The most distinctive residue at this site was an aspartate that stood out from a helix rich in tyrosines, with several side chains of the antibody converging on its carboxylate. The target was a DUF357 domain-containing protein from Nanoarchaeota, possibly a single domain of it, and the binder was an antibody Fv. All structures and all changes in binding described here came from computation, and none was measured.

Target sequence: MDINIEELLYYLNREYDKLNKIFSDIRFFNRNIEDYVRSYYNDFLYFYDRKEYIKAFELENYIWGIIDILLNLKLIEVKEEYKKWFKLFI

Starting Fv: VH: QVQLVQSGAEVRKPGASVTVSCKTSGYTFTRYYMVWVRQAPGQGLEWMGVINPLTLNTYFAQKFKGRVTLTRDTSTSTVFMELSSLRSDDTAIYYCARGNPAYRTIPGAGPFDFWGQGTLVTVSS VL: DIVMTQSPLSLPVTPGEAASISCRSSQSLLFSNGQNFLDWYLQKPGQSPQLLIYLASNRYTGVPHRFSGSGSGTEFTLKISRVEAEDVGVYYCMQSLGTPTFGQGTKVEIK

This is the structural model for those sequences.
């Protein structure tokens, strides 16, 4: 399997920047949900820092799936300017 | 109060496997990382690996990759470390330690703020 | 792996004297957020290690103020301003910027 590392890093780093901004200001309305999501975010940053890029890419997409649904269900709040990155359908 | 209580001493022959348990109490098991550190007799500390008990993600020092397996049981708040293909130079005291991510602003286990009492594993022919 | 080198490896002291332990890393431990990923542990005789200092200079809860950490990048120092008998044991630095690695340890003992 041929992996284009430059392309992987492009998408990985783009979403890394977005997630860092979101997580610096995100508000959770349930402590258990917050613990769950923040634990995955911590793992994502850990593997990214270790240059385990395939694992980091897997984790960032998992996190996006979770927070996208949580925002649509009004279980989190983010800055208005970040809502442009979400798939809002509720 | 936070406690990490490890299983008792083990004796094994080369080529066997051993499992050491680390039972936790006094804190929310899934909010903290669990690391394993060993110390050969008269020697320094050697970091082996880490598990996130919530996500099950693990990371290992290269030396131990492929020989160490970390698992957990949330119902008993216990982490298990299995070391396989034992050699005589695996004789050591094995410690579990809690990594507290609240003490840092970037990822990882954080500093190891609580430690188990240690488990002596002796590998002899 | 990042190699951690401690000096001295043995440090006999008289109670009431100051002690200084050096730790050098093969790579900078300074991360982009301005923090140094260097911790110090003490292992007293017959005991498990205990955390003293995290992120180079922060004392862990309950650690006496006679312990202080300093340094940045590749050079770090742990100082004990007035050594007490209870301070004997082996001191380890550990980096956690990469895969965690410990220094060789510095044995502090009363002479």
């Amino acid at each position: 399997m041929d992996i284009n590392i430059e392309e992987l890093l492009y998408y990985l780093n783009r979403e890394y920047d977005k997630l860092n901004k979101i997580f610096s200001d995100i508000r959770f309305f349930n402590r258990n949900i917050e613990d769950y999501v923040r634990s995955y975010y911590n793992d994502f940053l850990y593997f990214y820092d270790r240059k385990e890029y395939i694992k980091a890419f897997e984790l960032e997409n998992y996190i996006w799936g979770i927070i996208d649904i949580l925002l649509n269900l009004k279980l989190i709040e983010v800055k208005e300017e970040y809502k442009k990155w979400f798939k809002l359908f509720i | 109060q936070v406690q990490l209580v490890q299983s008792g001493a083990e004796v094994r022959k080369p080529g066997a496997s051993v499992t050491v348990s680390c039972k936790t109490s006094g804190y929310t098991f899934t909010r903290y990382y669990m690391v394993w550190v060993r110390q050969a007799p008269g020697q320094g500390l050697e970091w082996m690996g880490v598990i996130n008990p919530l996500t099950l993600n693990t990371y290992f020092a290269q030396k131990f990759k492929g020989r160490v397996t970390l698992t957990r049981d949330t119902s008993t708040s216990t982490v298990f470390m299995e070391l396989s293909s034992l050699r005589s130079d695996d004789t050591a005291i094995y410690y579990c330690a809690r990594g507290n991510p609240a003490y840092r602003t970037i990822p990882g286990a954080g500093p190891f703020d609580f430690w188990g009492q240690g488990t002596l594993v002796t590998v002899s022919s | 792996d990042i190699v951690m080198t401690q000096s001295p490896l043995s440090l006999p002291v008289t109670p009431g004297e100051a002690a200084s332990i050096s730790c050098r890393s093969s790579q900078s431990l300074l991360f982009s957020n301005g923090q140094n990923f260097l911790d110090w542990y003490l292992q007293k005789p017959g005991q498990s290690p205990q955390l003293l200092i995290y992120l180079a200079s922060n004392r862990y809860t309950g650690v006496p103020h006679r312990f202080s950490g300093s340094g940045s990048g590749t050079e770090f120092t742990l100082k004990i301003s007035r050594v007490e008998a209870e301070d004997v044991g082996v001191y380890y630095c550990m980096q956690s910027l990469g895969t965690p690695t410990f220094g060789q340890g510095t044995k502090v003992e009363i002479k």

Residues are numbered sequentially along each chain, without an antibody numbering scheme. Binder residues carry VH or VL, and those without a prefix belong to the target. That aspartate, Asp43, was hydrogen-bonded by VH Tyr33, VH Asn52, VH Thr55 and VH Asn57. Tyr36, Ser39 and Tyr40 lay to one side of it, and Tyr46, Phe47 and Arg50 to the other. Each trial was compared with the reference, the best design up to that point, which at first was the starting Fv.

The first trial was VH R31S, in CDR-H1. The bottom line was much poorer predicted binding. VH Arg31 had packed against Asp35 and formed a salt bridge with it, despite lying near the target's own Arg31. The variant could not be placed with confidence. Serine is short and uncharged, so the salt bridge was probably worth more than any relief from the neighbouring positive charge.

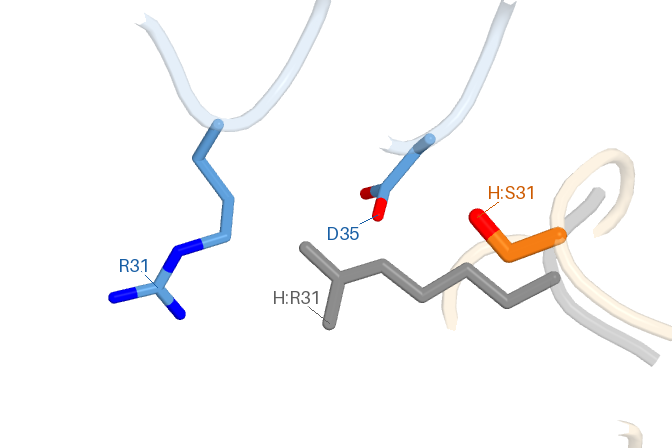
VH R31S beside the target's Arg31 and Asp35, with the old side chain in gray, the new one in orange and target residues in blue. The close-ups each come from a single predicted structure, whose polar contacts are dashed; the text counts only contacts that most of the models share.

Next, VL G98D in CDR-L3 was set against the reference, and its predicted binding was judged worse. VL Gly98 was one of three consecutive residues whose backbones hydrogen-bonded to Arg50. An aspartate might seem a natural partner for that arginine, but no reliable complex emerged. Perhaps the loop needed glycine's conformational freedom to present its backbone.

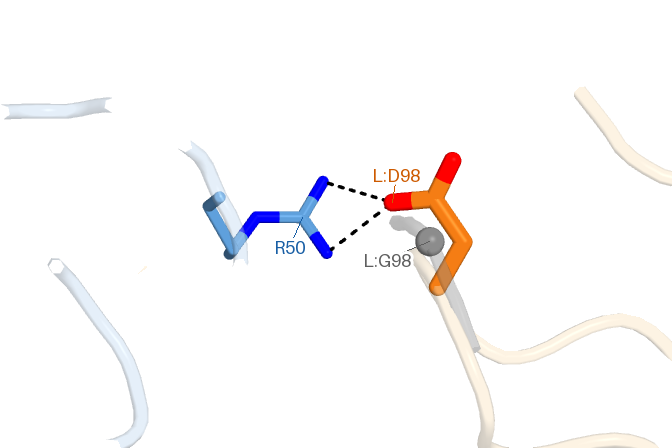
VL G98D with the target's Arg50.

The third trial combined VH R31K, VH L54Y and VL T99N, and the model suggested that they left affinity lower than before. Lysine kept the charge facing Asp35 but gave up arginine's forked hydrogen-bonding group. Tyrosine replaced a CDR-H2 leucine nestled against Tyr36, Ser39 and Tyr40, while VL Thr99 had only grazed Arg50. The pose was uncertain, and this trial alone could not apportion the loss.

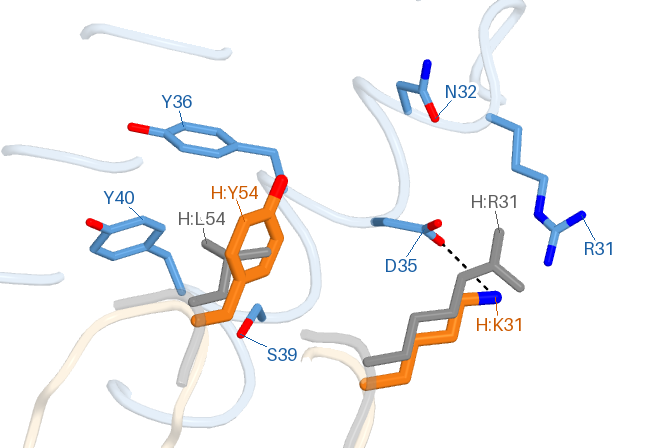
VH L54Y and VH R31K with the target's Arg31, Asn32, Asp35, Tyr36, Ser39 and Tyr40.

VH T55I, VH Y59M and VH G108S were assessed together. The verdict was a large predicted loss. VH Thr55 had packed on Ser39, Tyr40 and Asp43 and hydrogen-bonded to the last, which an isoleucine side chain cannot do. Methionine removed the ring that VH Tyr59 laid against Tyr46 and Arg50, and serine added bulk to CDR-H3 near Tyr46. Any of these could have contributed, and no dependable pose was found.

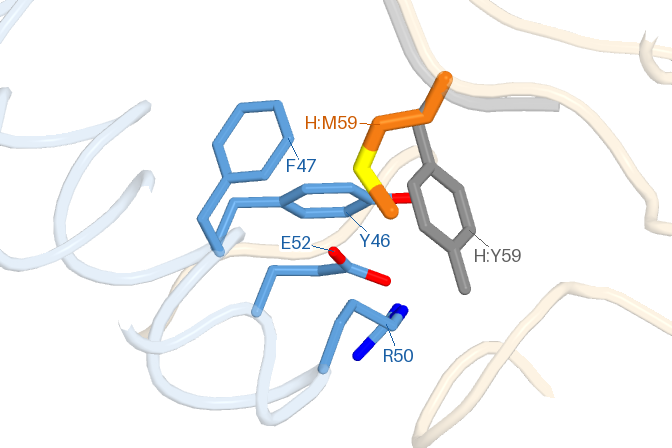
VH Y59M, laid onto the reference pose, with the target's Tyr46, Phe47, Arg50 and Glu52.

With VH L54N alone, affinity was expected to fall steeply. Asparagine is close to leucine in size, but it offered a polar amide to the rings of Tyr36 and Tyr40. The model no longer settled on a binding mode, which suggested that the leucine's hydrophobic surface mattered.

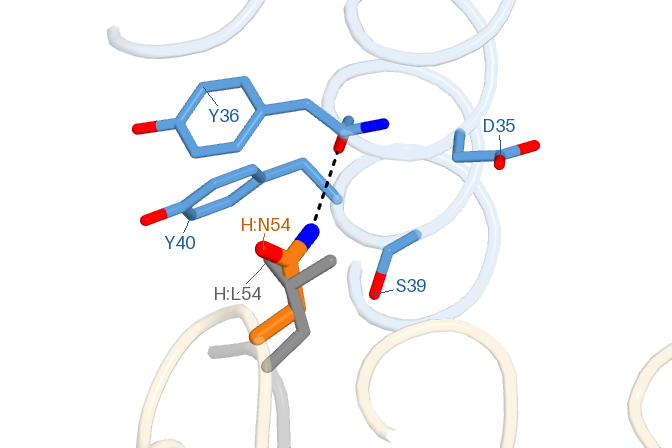
VH L54N with the target's Asp35, Tyr36, Ser39 and Tyr40.

The sequence containing only VH L54Y was predicted to bind more loosely. Its placement was again unreliable, and this substitution was evidently enough to cause a loss like that of the third trial. Tyrosine retained a nonpolar face, which may be why it cost less than asparagine, but its large flat ring probably fitted Tyr36, Ser39 and Tyr40 less well than leucine did.

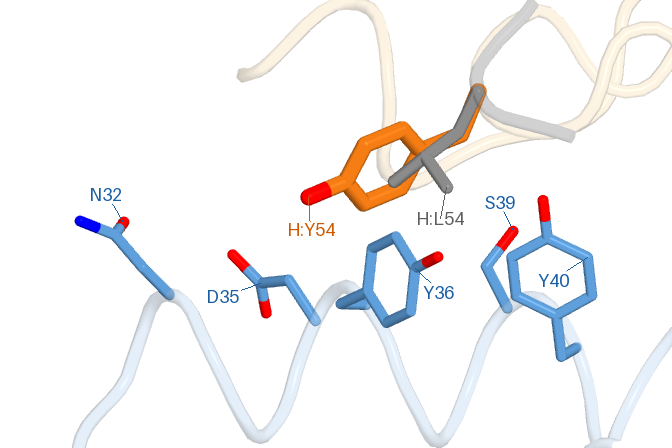
VH L54Y with the target's Asn32, Asp35, Tyr36, Ser39 and Tyr40.

For VH N52Y, also in CDR-H2, the upshot was far poorer predicted binding. VH Asn52 had sat against Asp43 and hydrogen-bonded to both it and Ser39. No trustworthy complex was obtained with tyrosine, whose ring probably crowded this spot and carried its hydroxyl too far out to replace the compact amide.

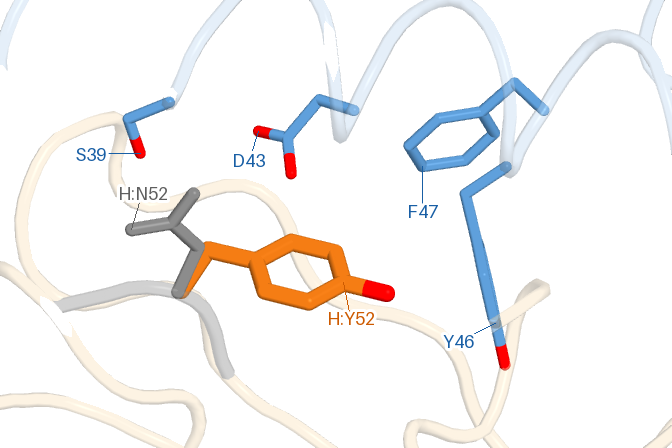
VH N52Y, laid onto the reference pose, with the target's Ser39, Asp43, Tyr46 and Phe47.

A variant with VH L54M, VH T55W and VH P101N was then compared with the reference, and its computed binding was much worse. Methionine exchanged the branched leucine for a flexible chain, tryptophan put a large ring where threonine had bonded to Asp43, and asparagine replaced a CDR-H3 proline that brushed Asn42. Crowding by tryptophan was plausible, but with three changes and an unresolved pose it remained a guess.

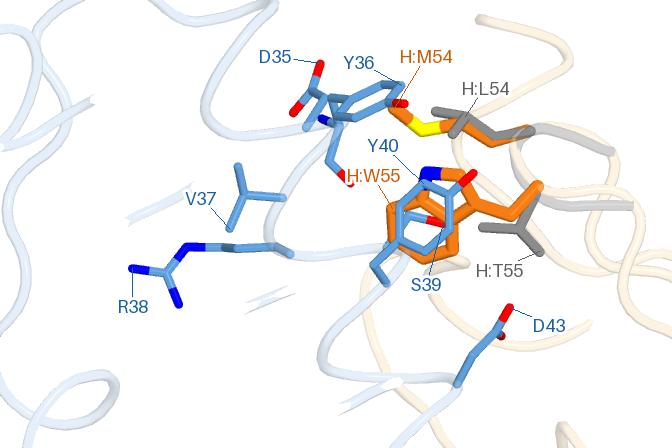
VH T55W and VH L54M, laid onto the reference pose, with the target's Asp35 through Tyr40 and Asp43.

The ninth trial brought in VH V50L, VH I106Y and VL F31H, which the model suggested left affinity higher than before. VH Val50 had scarcely reached Tyr46, whereas the longer leucine packed on it. VH Ile106 had made no consistent contact, and the tyrosine now rested on Leu45. In CDR-L1, histidine turned a glancing approach to Asp49 into a hydrogen bond that phenylalanine's ring could not offer. VH Tyr59 also gained packing on Phe47 and Glu52. No substitution could be credited individually, and all three went into the new reference.

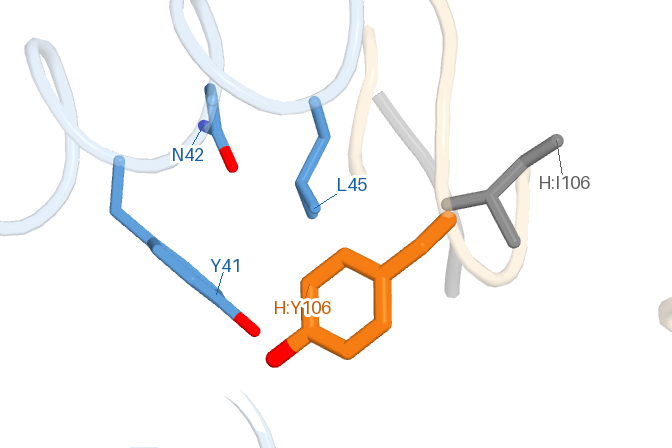
VH I106Y with the target's Tyr41, Asn42 and Leu45.

VL S96N was assessed next, and the verdict was a predicted gain. The serine had held Arg50 through its backbone, while asparagine bonded to it through the side chain, an amide oxygen being a good acceptor for arginine. That apparently outweighed the loss of VL Leu97's backbone bond to Arg50 and of VH Tyr106's packing on Leu45. The substitution was carried forward.

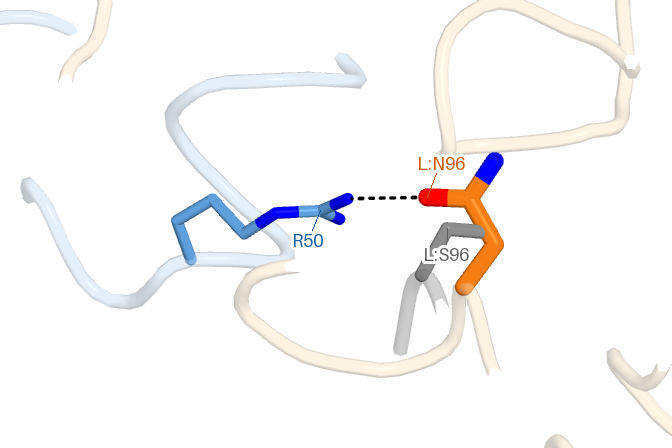
VL S96N with the target's Arg50.

If the binder carried VH L54H, its affinity was expected to fall. Histidine packed on Asp35, Tyr36 and Ser39 but no longer on Tyr40, and VH Pro101 picked up contact with Asn42. As with asparagine and tyrosine, a flatter and more polar group seemed a poorer match here than leucine.

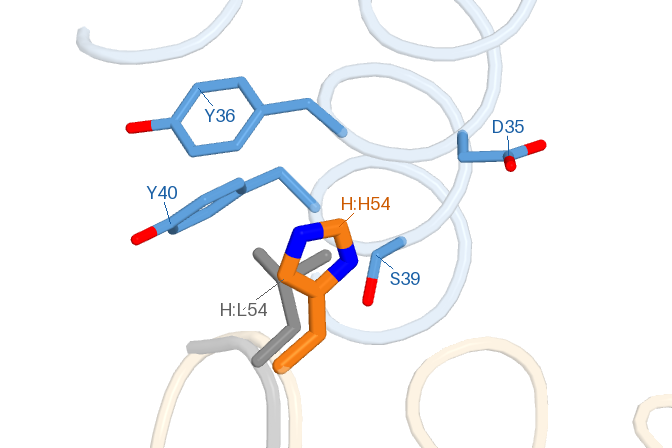
VH L54H with the target's Asp35, Tyr36, Ser39 and Tyr40.

The sequence containing VH L54I, VH N57E and VH R104N was predicted to bind far more loosely. VH Asn57 had hydrogen-bonded to Asp43 and Lys55 and packed on Phe47. Glutamate might have suited the lysine, but it would also have set a negative charge beside Asp43. Isoleucine shifted the branch point at VH position 54, and VH Arg104 had only skimmed Asn42. Repulsion was a reasonable suspect, although the pose was doubtful and the effects could not be separated.

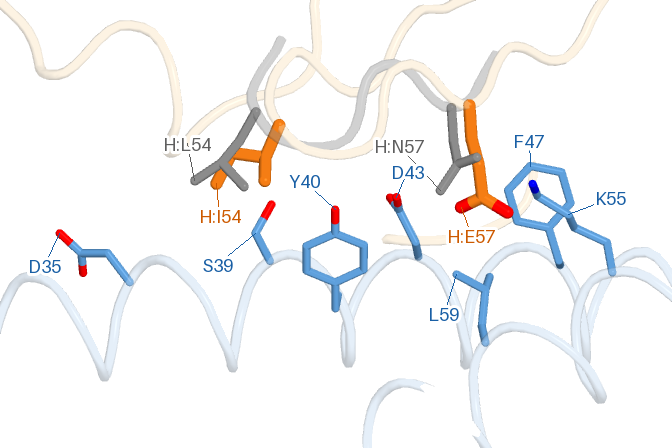
VH N57E and VH L54I, laid onto the reference pose, with target residues including Tyr40, Asp43, Phe47 and Lys55.

The bottom line on VH R104I, in CDR-H3, was essentially unaffected predicted binding. The arginine's slight contact with Asn42 gave way to a backbone hydrogen bond. VH Tyr33 and the backbone of VH Tyr106 also bonded to Asn42, and VH Lys65 formed a salt bridge with Glu52. Meanwhile VH Arg31 lost its packing on Asp35, and VH Leu54 its packing on Ser39. The changes seemed to cancel, and the reference stood.

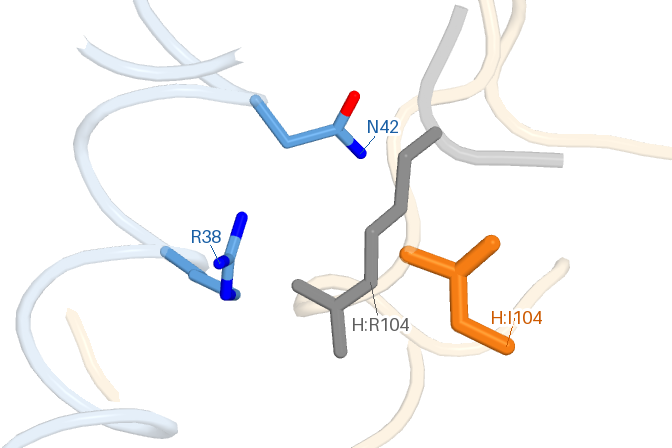
VH R104I with the target's Arg38 and Asn42.

VH G99E, at the base of CDR-H3, was weighed against the reference, and its predicted binding was judged far better. The glycine had made no lasting contact, and the glutamate only grazed Tyr46. VH Tyr33 gained packing on Tyr46, while VH Arg31 lost its packing on Asp35. These contacts hardly explained so large an effect, though the glutamate may have steadied the loop or its neighbours. This variant became the reference.

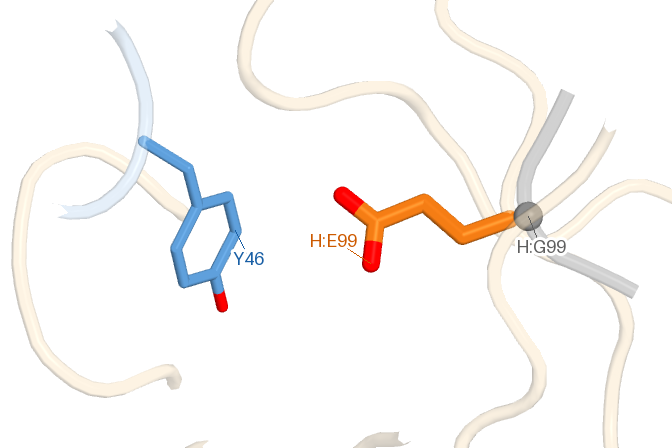
VH G99E with the target's Tyr46.

The model suggested that VH Y33S left affinity far lower than before. By now this CDR-H1 tyrosine hydrogen-bonded to the side chains and backbone of Asn42 and Asp43 and packed on Tyr46. Serine made no stable contact, and the binder shifted on the target. A hydroxyl was apparently of little use without the ring to position it.

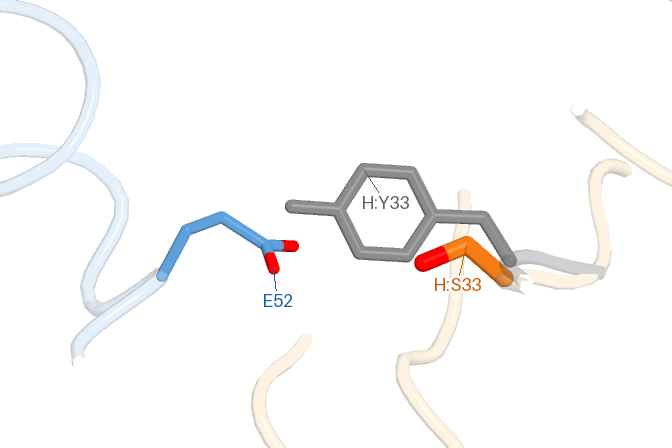
VH Y33S with the target's Glu52, the earlier binder laid onto the new pose.

VH Y33Q, VH G108K and VL L97A were assessed as a group, and the verdict was a large predicted loss. Glutamine made only marginal contact with Asp43 and Tyr46. Lysine lost the backbone bond that VH Gly108 had made to Asn42 and merely brushed Tyr46, and VH Pro107 came off Leu45. VL position 97 was peripheral before and after. The result agreed with a need for VH Tyr33, although the other substitutions may have contributed.

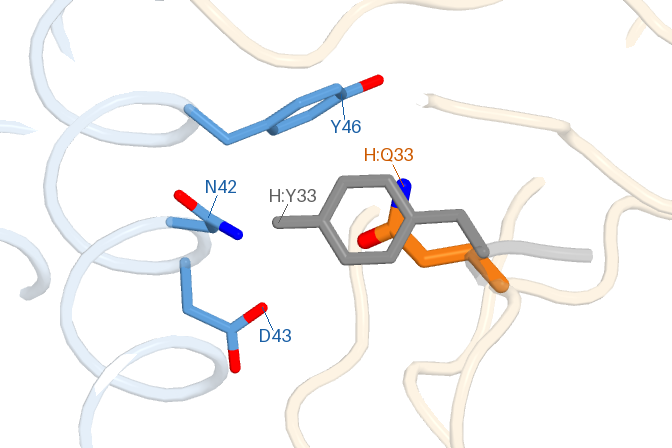
VH Y33Q with the target's Asn42, Asp43 and Tyr46.

With VH E99R, affinity was expected to fall sharply. The glutamate's light touch on Tyr46 was replaced by a longer, oppositely charged group, and no convincing pose remained. Since glycine had also done much worse than glutamate, the position seemed to need a particular size or charge rather than just any side chain. The contacts did not reveal which.

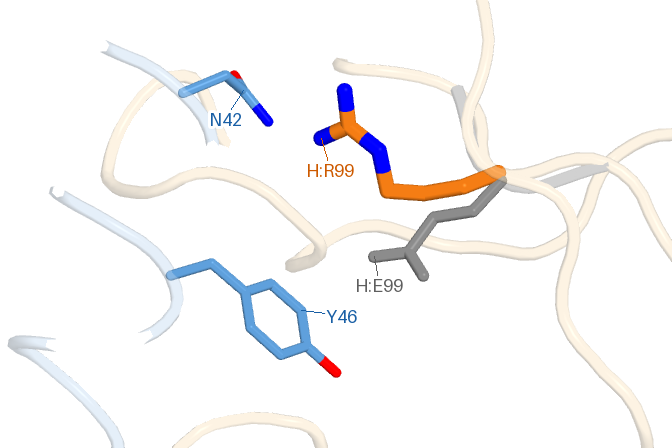
VH E99R, laid onto the reference pose, with the target's Asn42 and Tyr46.

The best design overall was therefore that of the fourteenth trial, carrying VH V50L, VH G99E, VH I106Y, VL F31H and VL S96N. Its predicted binding was far better than that of the starting Fv, and its interface was modelled with confidence. In it, VH Tyr106 packed on Leu45 and Asp49 and hydrogen-bonded to Tyr16 and Asp49.

Final Fv: VH: QVQLVQSGAEVRKPGASVTVSCKTSGYTFTRYYMVWVRQAPGQGLEWMGLINPLTLNTYFAQKFKGRVTLTRDTSTSTVFMELSSLRSDDTAIYYCARENPAYRTYPGAGPFDFWGQGTLVTVSS VL: DIVMTQSPLSLPVTPGEAASISCRSSQSLLHSNGQNFLDWYLQKPGQSPQLLIYLASNRYTGVPHRFSGSGSGTEFTLKISRVEAEDVGVYYCMQNLGTPTFGQGTKVEIK

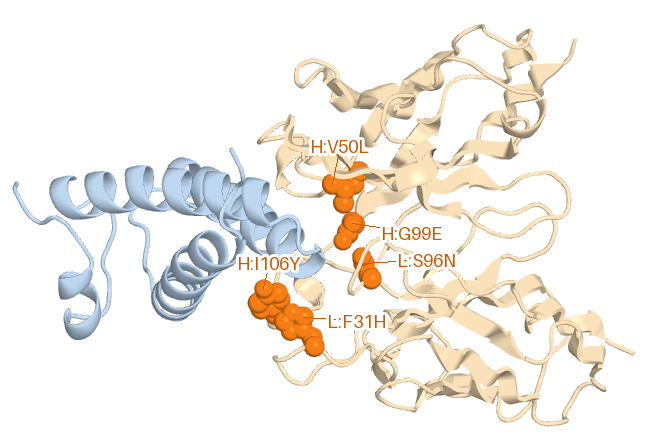
The whole final complex, with the target in pale blue, the binder in pale orange and the side chains that differ from the start as orange spheres.

The predictions favored surrounding Asp43 with neutral hydrogen-bond donors: tyrosine at VH 33, whose ring also met Tyr46, and compact polar residues at VH 52, 55 and 57. They favored leucine at VH 54 against Tyr36 and Ser39, arginine at VH 31 for Asp35, and glutamate at VH 99, the last for reasons that remained unclear. Arg50 was best served by asparagine at VL 96 and glycine at VL 98. Leucine at VH 50, tyrosine at VH 106 and histidine at VL 31 were favored as a set, extending the interface over Leu45, Tyr46 and Asp49 alongside VH Tyr59. The predictions argued against shortening VH 31 or 33, adding a ring at VH 52, using polar or aromatic residues at VH 54, and placing aspartate at VL 98 or arginine at VH 99.